# Design review: a minibinder for a Mycetocola N-acetyltransferase

The target was an N-acetyltransferase family protein from Mycetocola.

Target sequence: MISLRPVRAEDAPGIAAIYDHYVATTTITFDEVPRPVADWEARIARADAAGLPFLVAVETDTNAVLGYAVANPWSDKSAFRYTVEHSIYLDPAAAGQGLGSLLLGALLDASAAAGLRQMIAVITDEGTEASLALHRRFGFTDAGALARVGYKFDRWVGVRFFQREIPQPGA

Starting binder: SEEEKKKRRLEMLKFLIEKLENEELDEIEKIATLAAFMWFVEKSIKDEKEREEAIKFFRNNLSEEKREFFDKFMEIYKKN

This is the structural model for those sequences.
């Protein structure tokens, strides 16, 4: 059984394990070095202090982290305070169960509740057809691309930007 | 002001109720809506009694079908 809830500090090891897999084996993140569990603990605390959504999908019997979604500030300049970039990562063993849809849908609704107005997805331009389809299904539209901005595994990788206005109550 | 805070809370609760009542939602979409509701309650409402009131208000304004779904969701959510 899968449950979805706000992140807790004790989720940091499970989150780190998921993220570090993608760091080591893919270009969907441009990080090249694993993030310590303590770094994730600090990120969890920062999101909580900022009122930004950070959600985990867990297996209910074991409380094992199957995936996570977080809304990070687009930039630290105050003019960007209503704009977030999401990060959504799934345990590879949990793929194909609709978790991406679950996490993105919940993150959009929680972001609306947090008063956020715009959500950006930054998606690398290789091996990402499923991610593109998911974002289009959730109403994201193409907002541009930058070729050859990341360098990893001895090659250049580009990014594509997708954007969605976050629906607000009483609009 | 405290009055403006409660007005915004009510608007958000009604927004999430309306979203959950959409007959075209599949089970995953309903779970996502309820997870966002619980995030809102836990992170935006500081007072425990006010959180309980928000949960009761949300539940009481759902159709019977969605109230039954809500109750099953909350049973699982409390375990985690």
């Amino acid at each position: 059984m899968i449950s979805l809830r706000p992140v807790r500090a004790e989720d940091a090891p499970g989150i780190a394990a998921i993220y570090d897999h993608y760091v080591a084996t893919t270009t969907i993140t441009f990080d090249e070095v694993p993030r310590p569990v303590a770094d994730w603990e600090a990120r969890i605390a920062r999101a909580d202090a900022a009122g930004l959504p950070f959600l985990v999908a867990v297996e209910t019997d074991t409380n094992a982290v199957l995936g996570y979604a977080v809304a990070n500030p687009w930039s630290d300049k105050s003019a960007f305070r209503y704009t977030v970039e999401h990060s959504i990562y799934l345990d590879p063993a949990a793929a194909g169960q609709g978790l991406g849809s679950l996490l993105l849908g919940a993150l959009l609704d929680a972001s609306a509740a947090a008063g956020l107005r715009q959500m950006i997805a930054v998606i690398t331009d290789e091996g990402t057809e499923a991610s593109l389809a998911l974002h289009r299904r959730f109403g994201f539209t193409d907002a541009g691309a930058l070729a050859r901005v990341g360098y990893k595994f001895d090659r250049w990788v580009g990014v594509r930007f997708f954007q969605r206005e976050i629906p607000q109550p009483g609009a | 002001s405290e009055e403006e805070k409660k007005k915004r809370r009510l608007e958000m609760l009604k927004f999430l109720i309306e979203k959950l009542e959409n007959e075209e939602l599949d089970e995953i979409e309903k779970i996502a809506t309820l997870a966002a509701f619980m995030w809102f309650v836990e992170k935006s409402i500081k007072d425990e009694k006010e959180r309980e009131e928000a949960i009761k208000f949300f539940r009481n304004n759902l159709s019977e079908e969605k109230r039954e779904f809500f109750d099953k969701f909350m049973e699982i959510y409390k375990k985690n």

All structures and binding changes here came from a computer model's assessment of each variant's interface, and none was measured.

## Trial 1: p.Glu42Trp and p.Tyr77Met

Binder Glu42, in helix 2, grazed target Pro6, while Tyr77, in helix 4, rested on target Arg5 and Pro6. The pair of swaps was predicted to bind more weakly than the starting design, which remained the baseline. The model could not place the variant reliably. Either the added bulk or the lost aromatic ring may have been responsible.

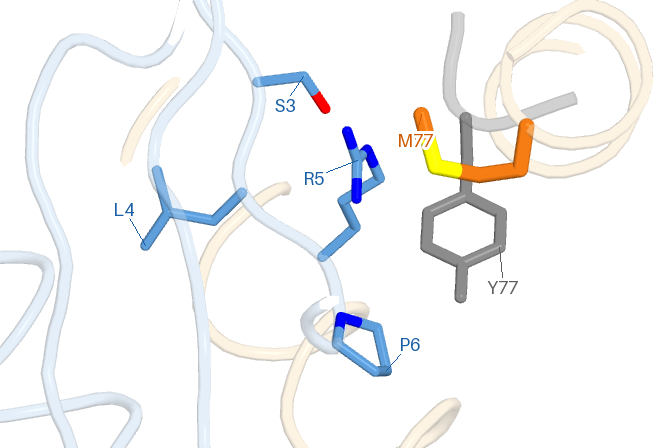
Swap p.Tyr77Met near target Arg5 and Pro6, with the old side chain gray, the new one orange and target residues blue, as in all close-ups. The close-ups each come from a single predicted structure, whose polar contacts are dashed; the discussion ignores those that don't recur across predictions.

## Trial 2: p.Met12Ile

Binder Met12, in helix 1, lay against target Ala113 and Pro169. Predicted affinity was far higher with isoleucine, and this became the baseline. Ile12 kept the same partners, but binder Phe15 now reached target Ala112, and Thr33 hydrogen-bonded to target Asp109. A shorter, stiffer side chain may have seated the helices better.

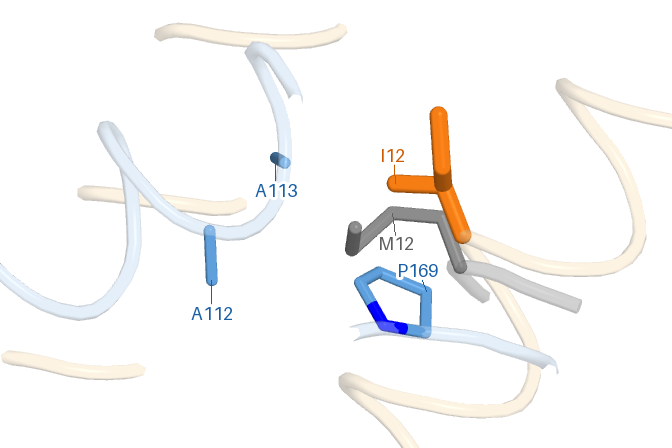
Swap p.Met12Ile beside target Ala112, Ala113 and Pro169.

## Trial 3: p.Leu16Phe and p.Ile28Pro

Binder Leu16, in helix 1, only brushed target Asp109, and Ile28, early in helix 2, touched target Ser101 and Leu102. Together the swaps ranked higher, and both were carried forward. Phe16 lay across target Asp109 and Ala113, Pro28 retained Leu102, and binder Ile31 shifted onto target Ser3 and Leu4. The ring plausibly covered more surface, and proline often suits a helix's first turn, but neither swap was tested alone.

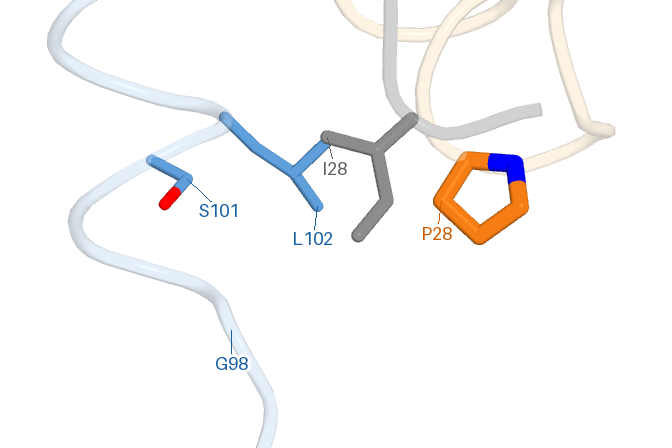
Swap p.Ile28Pro with target Gly98, Ser101 and Leu102.

## Trial 4: p.Ala35Gly

Binder Ala35, in helix 2, sat against Leu4 on a target strand. Glycine left predicted binding essentially unchanged, so the baseline stood. Gly35 only skimmed target Leu4, Pro6 and Leu55, suggesting that the alanine's methyl group contributed little.

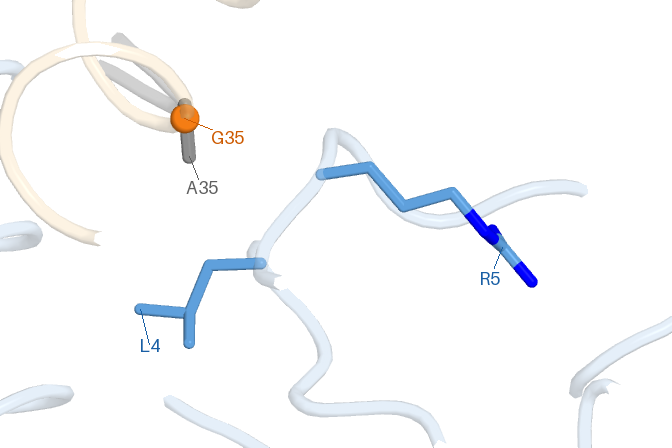
Swap p.Ala35Gly facing target Leu4 and Arg5.

## Trial 5: p.Ala35Tyr and p.Trp39Phe

Binder Ala35 touched target Leu4, while Trp39, a turn further on, spanned target Pro6, Gly51, Leu52, Pro53, Leu55, Ala110 and Ala114. This variant was predicted to bind far more weakly and was dropped. Tyr35 hydrogen-bonded to target Ser3, but Phe39 no longer reached Gly51, Leu52 or Ala114, and binder helix 1 lost packing against target Asp109. Crowding at 35, an underfilled hollow at 39, or both could explain the loss.

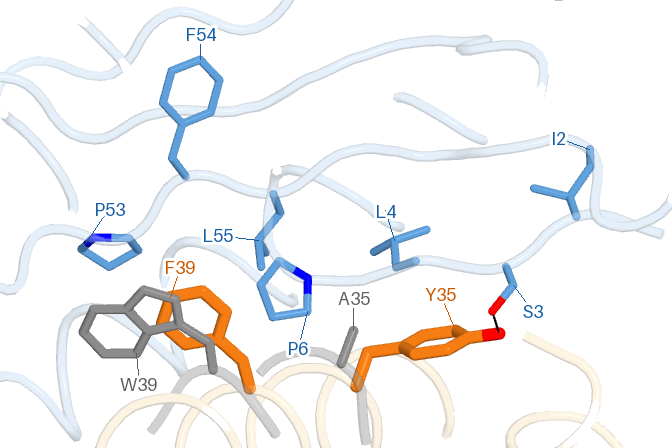
Swaps p.Trp39Phe and p.Ala35Tyr among target Ser3, Leu4, Pro6, Pro53 and Leu55.

## Trial 6: p.Asn80Gln

Asn80, the binder's last residue, hydrogen-bonded through its backbone to target Arg8 and also bonded to the backbone of target Thr60. Glutamine ranked about level and was not kept. Gln80 made only glancing contacts, so those bonds at the chain end were probably dispensable.

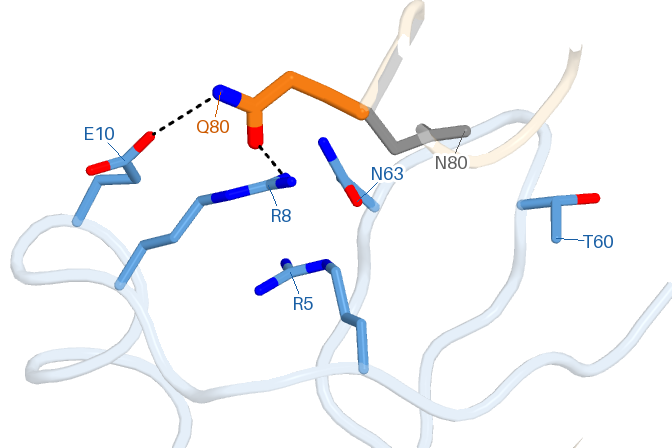
Swap p.Asn80Gln near target Arg5, Arg8, Thr60 and Asn63.

## Trial 7: p.Glu29Trp

Binder Glu29, in helix 2, was in faint contact with target Leu102. Predicted affinity hardly moved, and the baseline was retained. Trp29 spread over target Ser101, Leu102, Gly105 and Phe138, while binder Phe16 slipped off target Asp109. The extra coverage brought no net benefit, perhaps because that loss offset it.

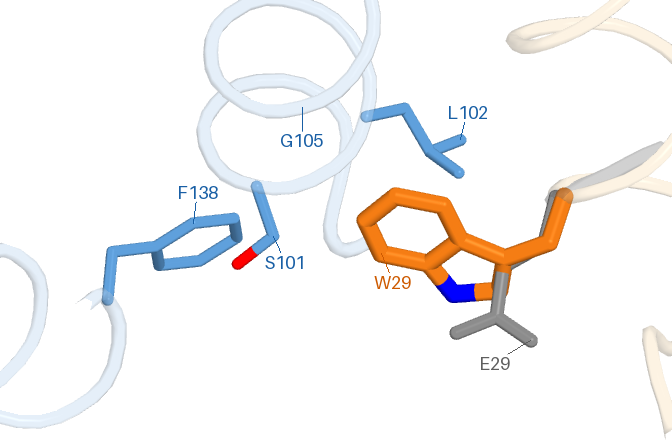
Swap p.Glu29Trp with target Ser101, Leu102, Gly105 and Phe138.

## Trial 8: p.Ala35Glu

Here the binder's Ala35, resting on target Leu4, became an acidic residue. The swap was predicted to diminish binding sharply and was discarded. No dependable complex emerged. Glutamate probably brought both excess size and a charge into a tight, nonpolar space.

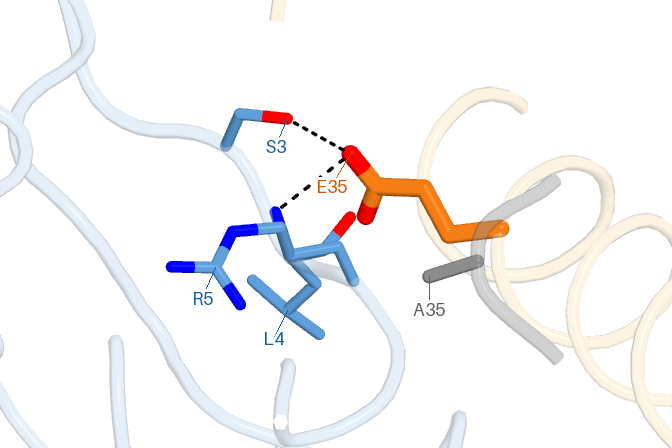
Swap p.Ala35Glu beside target Ser3, Leu4 and Arg5.

## Trial 9: p.Lys19Pro, p.Pro28Ile and p.Trp39Ile

Binder Lys19, in helix 1, formed a salt bridge with target Asp109. Pro28 touched target Leu102, and Trp39 filled the hollow around target Pro53 and Leu55. The combination ranked far lower and was set aside, its binding mode uncertain. Earlier baselines had accommodated Ile28, so the likelier causes were proline disrupting helix 1 and the loss of tryptophan's broad ring.

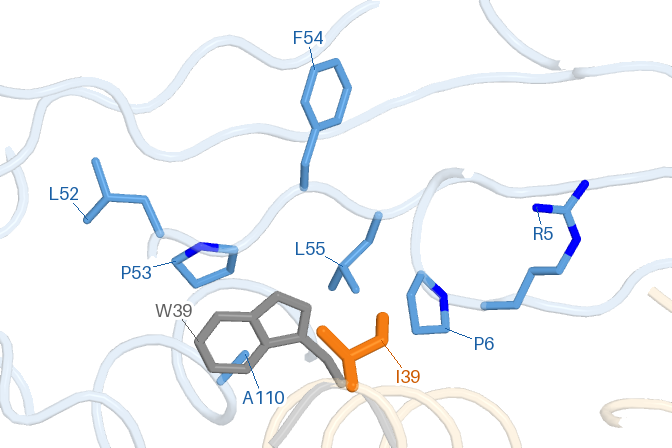
Swap p.Trp39Ile, overlaid on the baseline pose, with target Pro6, Pro53, Leu55 and Ala110.

## Trial 10: p.Ala35Val, p.Phe73Met and p.Asn80Tyr

Binder Ala35 met target Leu4, Phe73 in helix 4 grazed target Ser3 and Leu4, and Asn80 bonded to target Arg8 and Thr60. Predicted affinity was far lower, and no swap was kept. Tyr80 preserved the hydrogen bonds, and Met73 had no stable target partner. Val35 additionally reached target Arg5, Leu55 and Ala106, but binder Ile31 lost target Ser3 and Leu4. Valine may have wedged helix 2 outward, though the other swaps could have contributed.

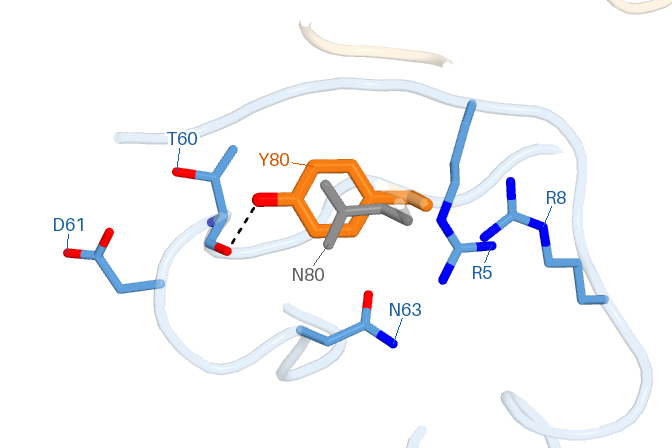
Swap p.Asn80Tyr near target Arg8, Thr60 and Asn63.

## Trial 11: p.Arg8His, p.Glu11Arg and p.Ala35Leu

In binder helix 1, Arg8 skimmed target Ala112, Gly115, Gln168 and Pro169, and Glu11 brushed Pro169. Ala35 again faced target Leu4. The trio was predicted to bind much more weakly, leaving the baseline in place. His8 made no lasting contact, and Arg11 reached target Gly170 and Ala171. Leu35 added target Arg5, Leu55 and Ala106, while binder Phe15 and Phe16 left target Asp109. Crowding at 35 was again plausible, though not isolated.

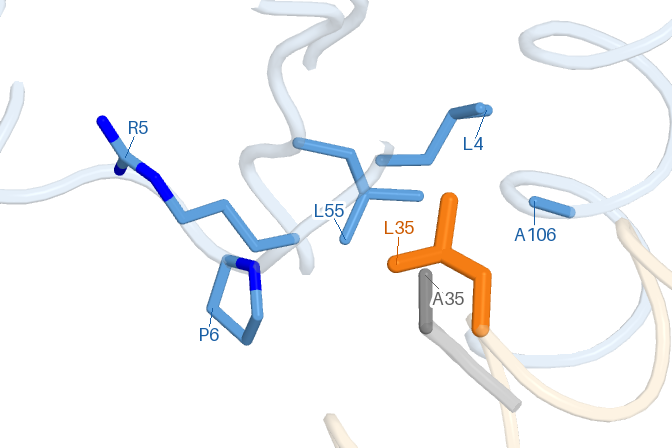
Swap p.Ala35Leu among target Leu4, Arg5, Leu55 and Ala106.

## Trial 12: p.Ala35Val

This time valine alone replaced binder Ala35, next to target Leu4. It ranked lower and was not adopted. Val35 gained target Arg5, but binder Ile31 came off target Ser3 and Leu4, and Ile76 off target Thr60. Since glycine was tolerated and every variant with a larger residue here ranked lower, the position appeared to have little spare room.

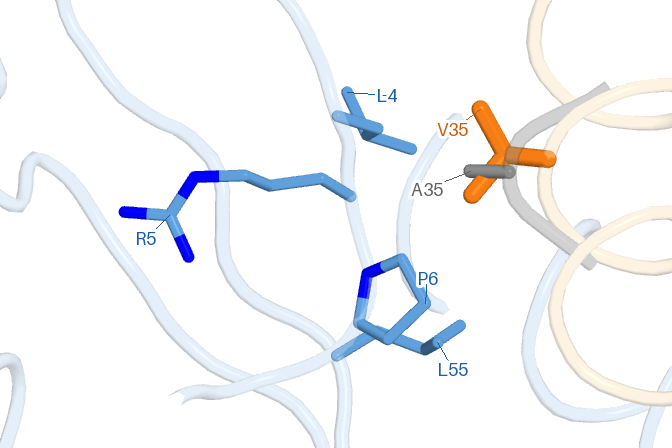
Swap p.Ala35Val facing target Leu4, Arg5, Pro6 and Leu55.

## Trial 13: p.Phe40Tyr, p.Ser44Leu and p.Asn80Gln

In binder helix 2, Phe40 lay on target Ala113, and Ser44 had no consistent partner. Asn80 bonded to target Arg8 and Thr60. These swaps were predicted to boost binding, and all entered the baseline. Tyr40 stayed on Ala113, Leu44 reached target Gly51 and Ala114, and Gln80 hydrogen-bonded to target Arg5 and Arg8. Leucine's new nonpolar contact offered an explanation, as Gln80 alone had been neutral, but the credit could not be divided.

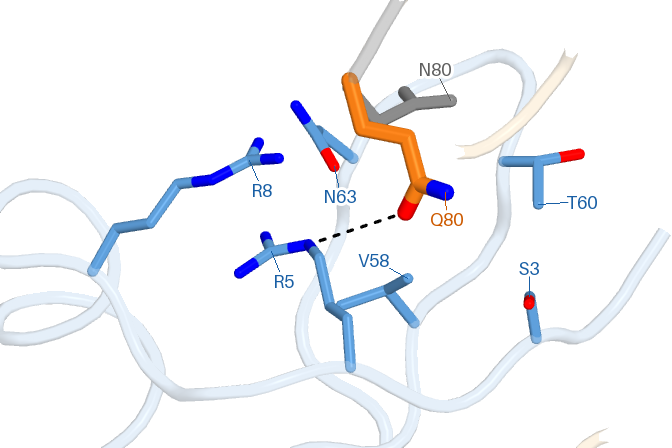
Swap p.Asn80Gln with target Arg5, Arg8, Thr60 and Asn63.

## Trial 14: p.Phe16Met and p.Ala36Glu

Binder Phe16 covered target Asp109 and Ala113, while Ala36, in helix 2, nestled against target Ala106, Asp109 and Ala110. Predicted affinity fell steeply, and the baseline held. The model found no convincing arrangement. Glutamate may have crowded the target helix and repelled Asp109, though losing the ring at 16 could also have mattered.

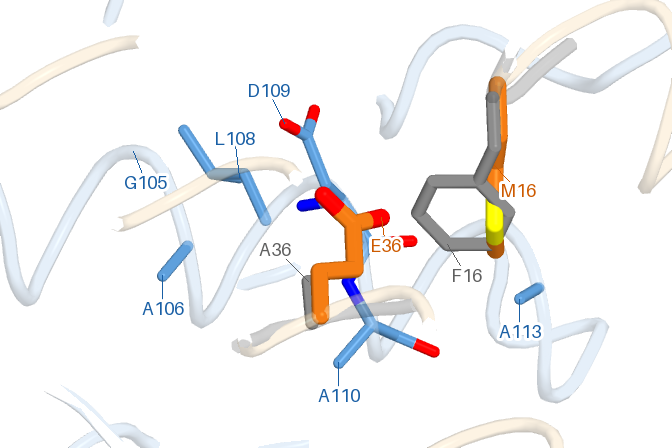
Swaps p.Ala36Glu and p.Phe16Met, overlaid on the baseline pose, with target Ala106, Asp109, Ala110 and Ala113.

## Trial 15: p.Phe15Trp and p.Glu27Asp

Binder Phe15, in helix 1, touched target Asp109, Ala112 and Pro169, whereas Glu27, in helix 2, had no steady partner. The variant ranked alongside the baseline and did not replace it. Trp15 kept the same neighbors and Asp27 stayed clear of the target, suggesting that either ring served at 15.

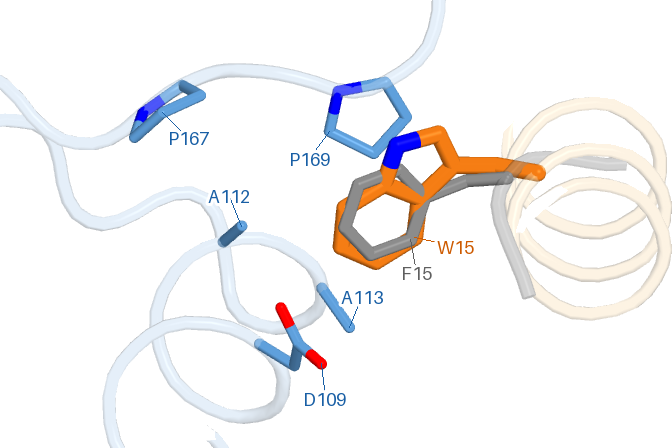
Swap p.Phe15Trp beside target Asp109, Ala112 and Pro169.

## Trial 16: p.Ala36Arg, p.Tyr40Gln and p.Gln80Glu

Binder Ala36 fitted against target Ala106, Asp109 and Ala110. Tyr40 covered target Ala113, and Gln80 bonded to target Arg5 and Arg8. Far weaker binding was predicted, and the swaps were abandoned. The binder's placement was unresolved. Variants with either charge at 36 had now ranked far lower, hinting at a size limit, although both carried other swaps.

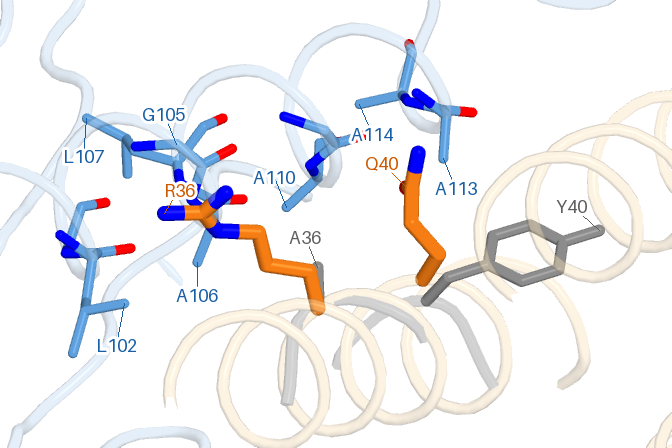
Swaps p.Ala36Arg and p.Tyr40Gln, overlaid on the baseline pose, with target Ala106, Asp109, Ala110 and Ala113.

## Trial 17: p.Lys19Asn and p.Ile31Val

Binder Lys19 made its salt bridge to target Asp109, and Ile31, in helix 2, touched target Ser3 and Leu4. Predicted binding was much the same, so the baseline stayed. Asn19 only grazed Asp109, and Val31 kept just Ser3. The salt bridge apparently was not essential.

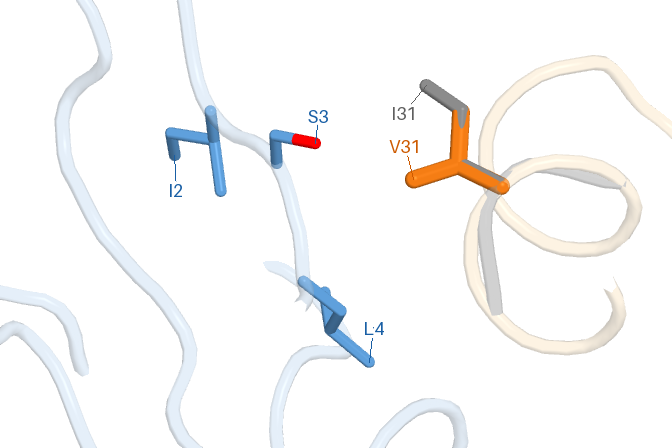
Swap p.Ile31Val next to target Ile2, Ser3 and Leu4.

## What the predictions favored

The best design came from trial 13 and carried p.Met12Ile, p.Leu16Phe, p.Ile28Pro, p.Phe40Tyr, p.Ser44Leu and p.Asn80Gln. It was predicted to bind far more tightly than the start, with a confidently modelled interface.

Final binder: SEEEKKKRRLEILKFFIEKLENEELDEPEKIATLAAFMWYVEKLIKDEKEREEAIKFFRNNLSEEKREFFDKFMEIYKKQ

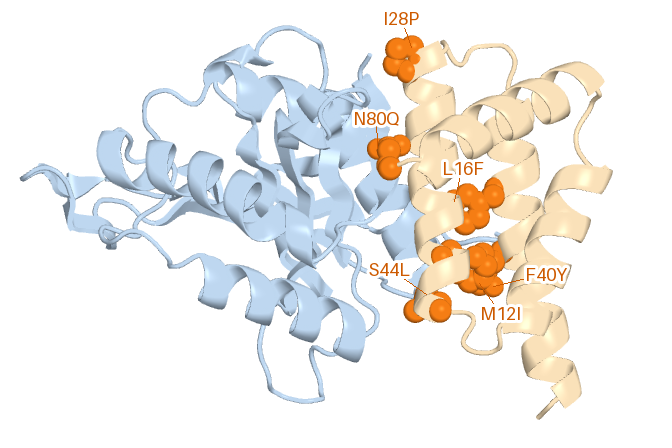
The final complex, with the target pale blue, the binder pale orange and side chains that differ from the start as orange spheres.

The predictions favored a mostly nonpolar binder face. Helix 1 covered target Asp109, Ala112, Ala113 and Pro169 with rings at 15 and 16 and with Ile12, the only swap to raise the ranking on its own. In helix 2, Trp39 filled the hollow lined by target Pro6, Pro53, Leu55 and Ala110, with a ring at 40 and Leu44 extending the coverage and Pro28 meeting target Leu102. Binder Lys43, Ile76 and Tyr77 also made contact, but were never varied alone. Positions 19 and 80 accepted other polar residues.

The model preferred small side chains where helix 2 ran closest to the target: alanine or glycine at 35, and probably alanine at 36. Its predictions argued against bulk or charge at either position and, less certainly, against shrinking Trp39 or putting proline within helix 1.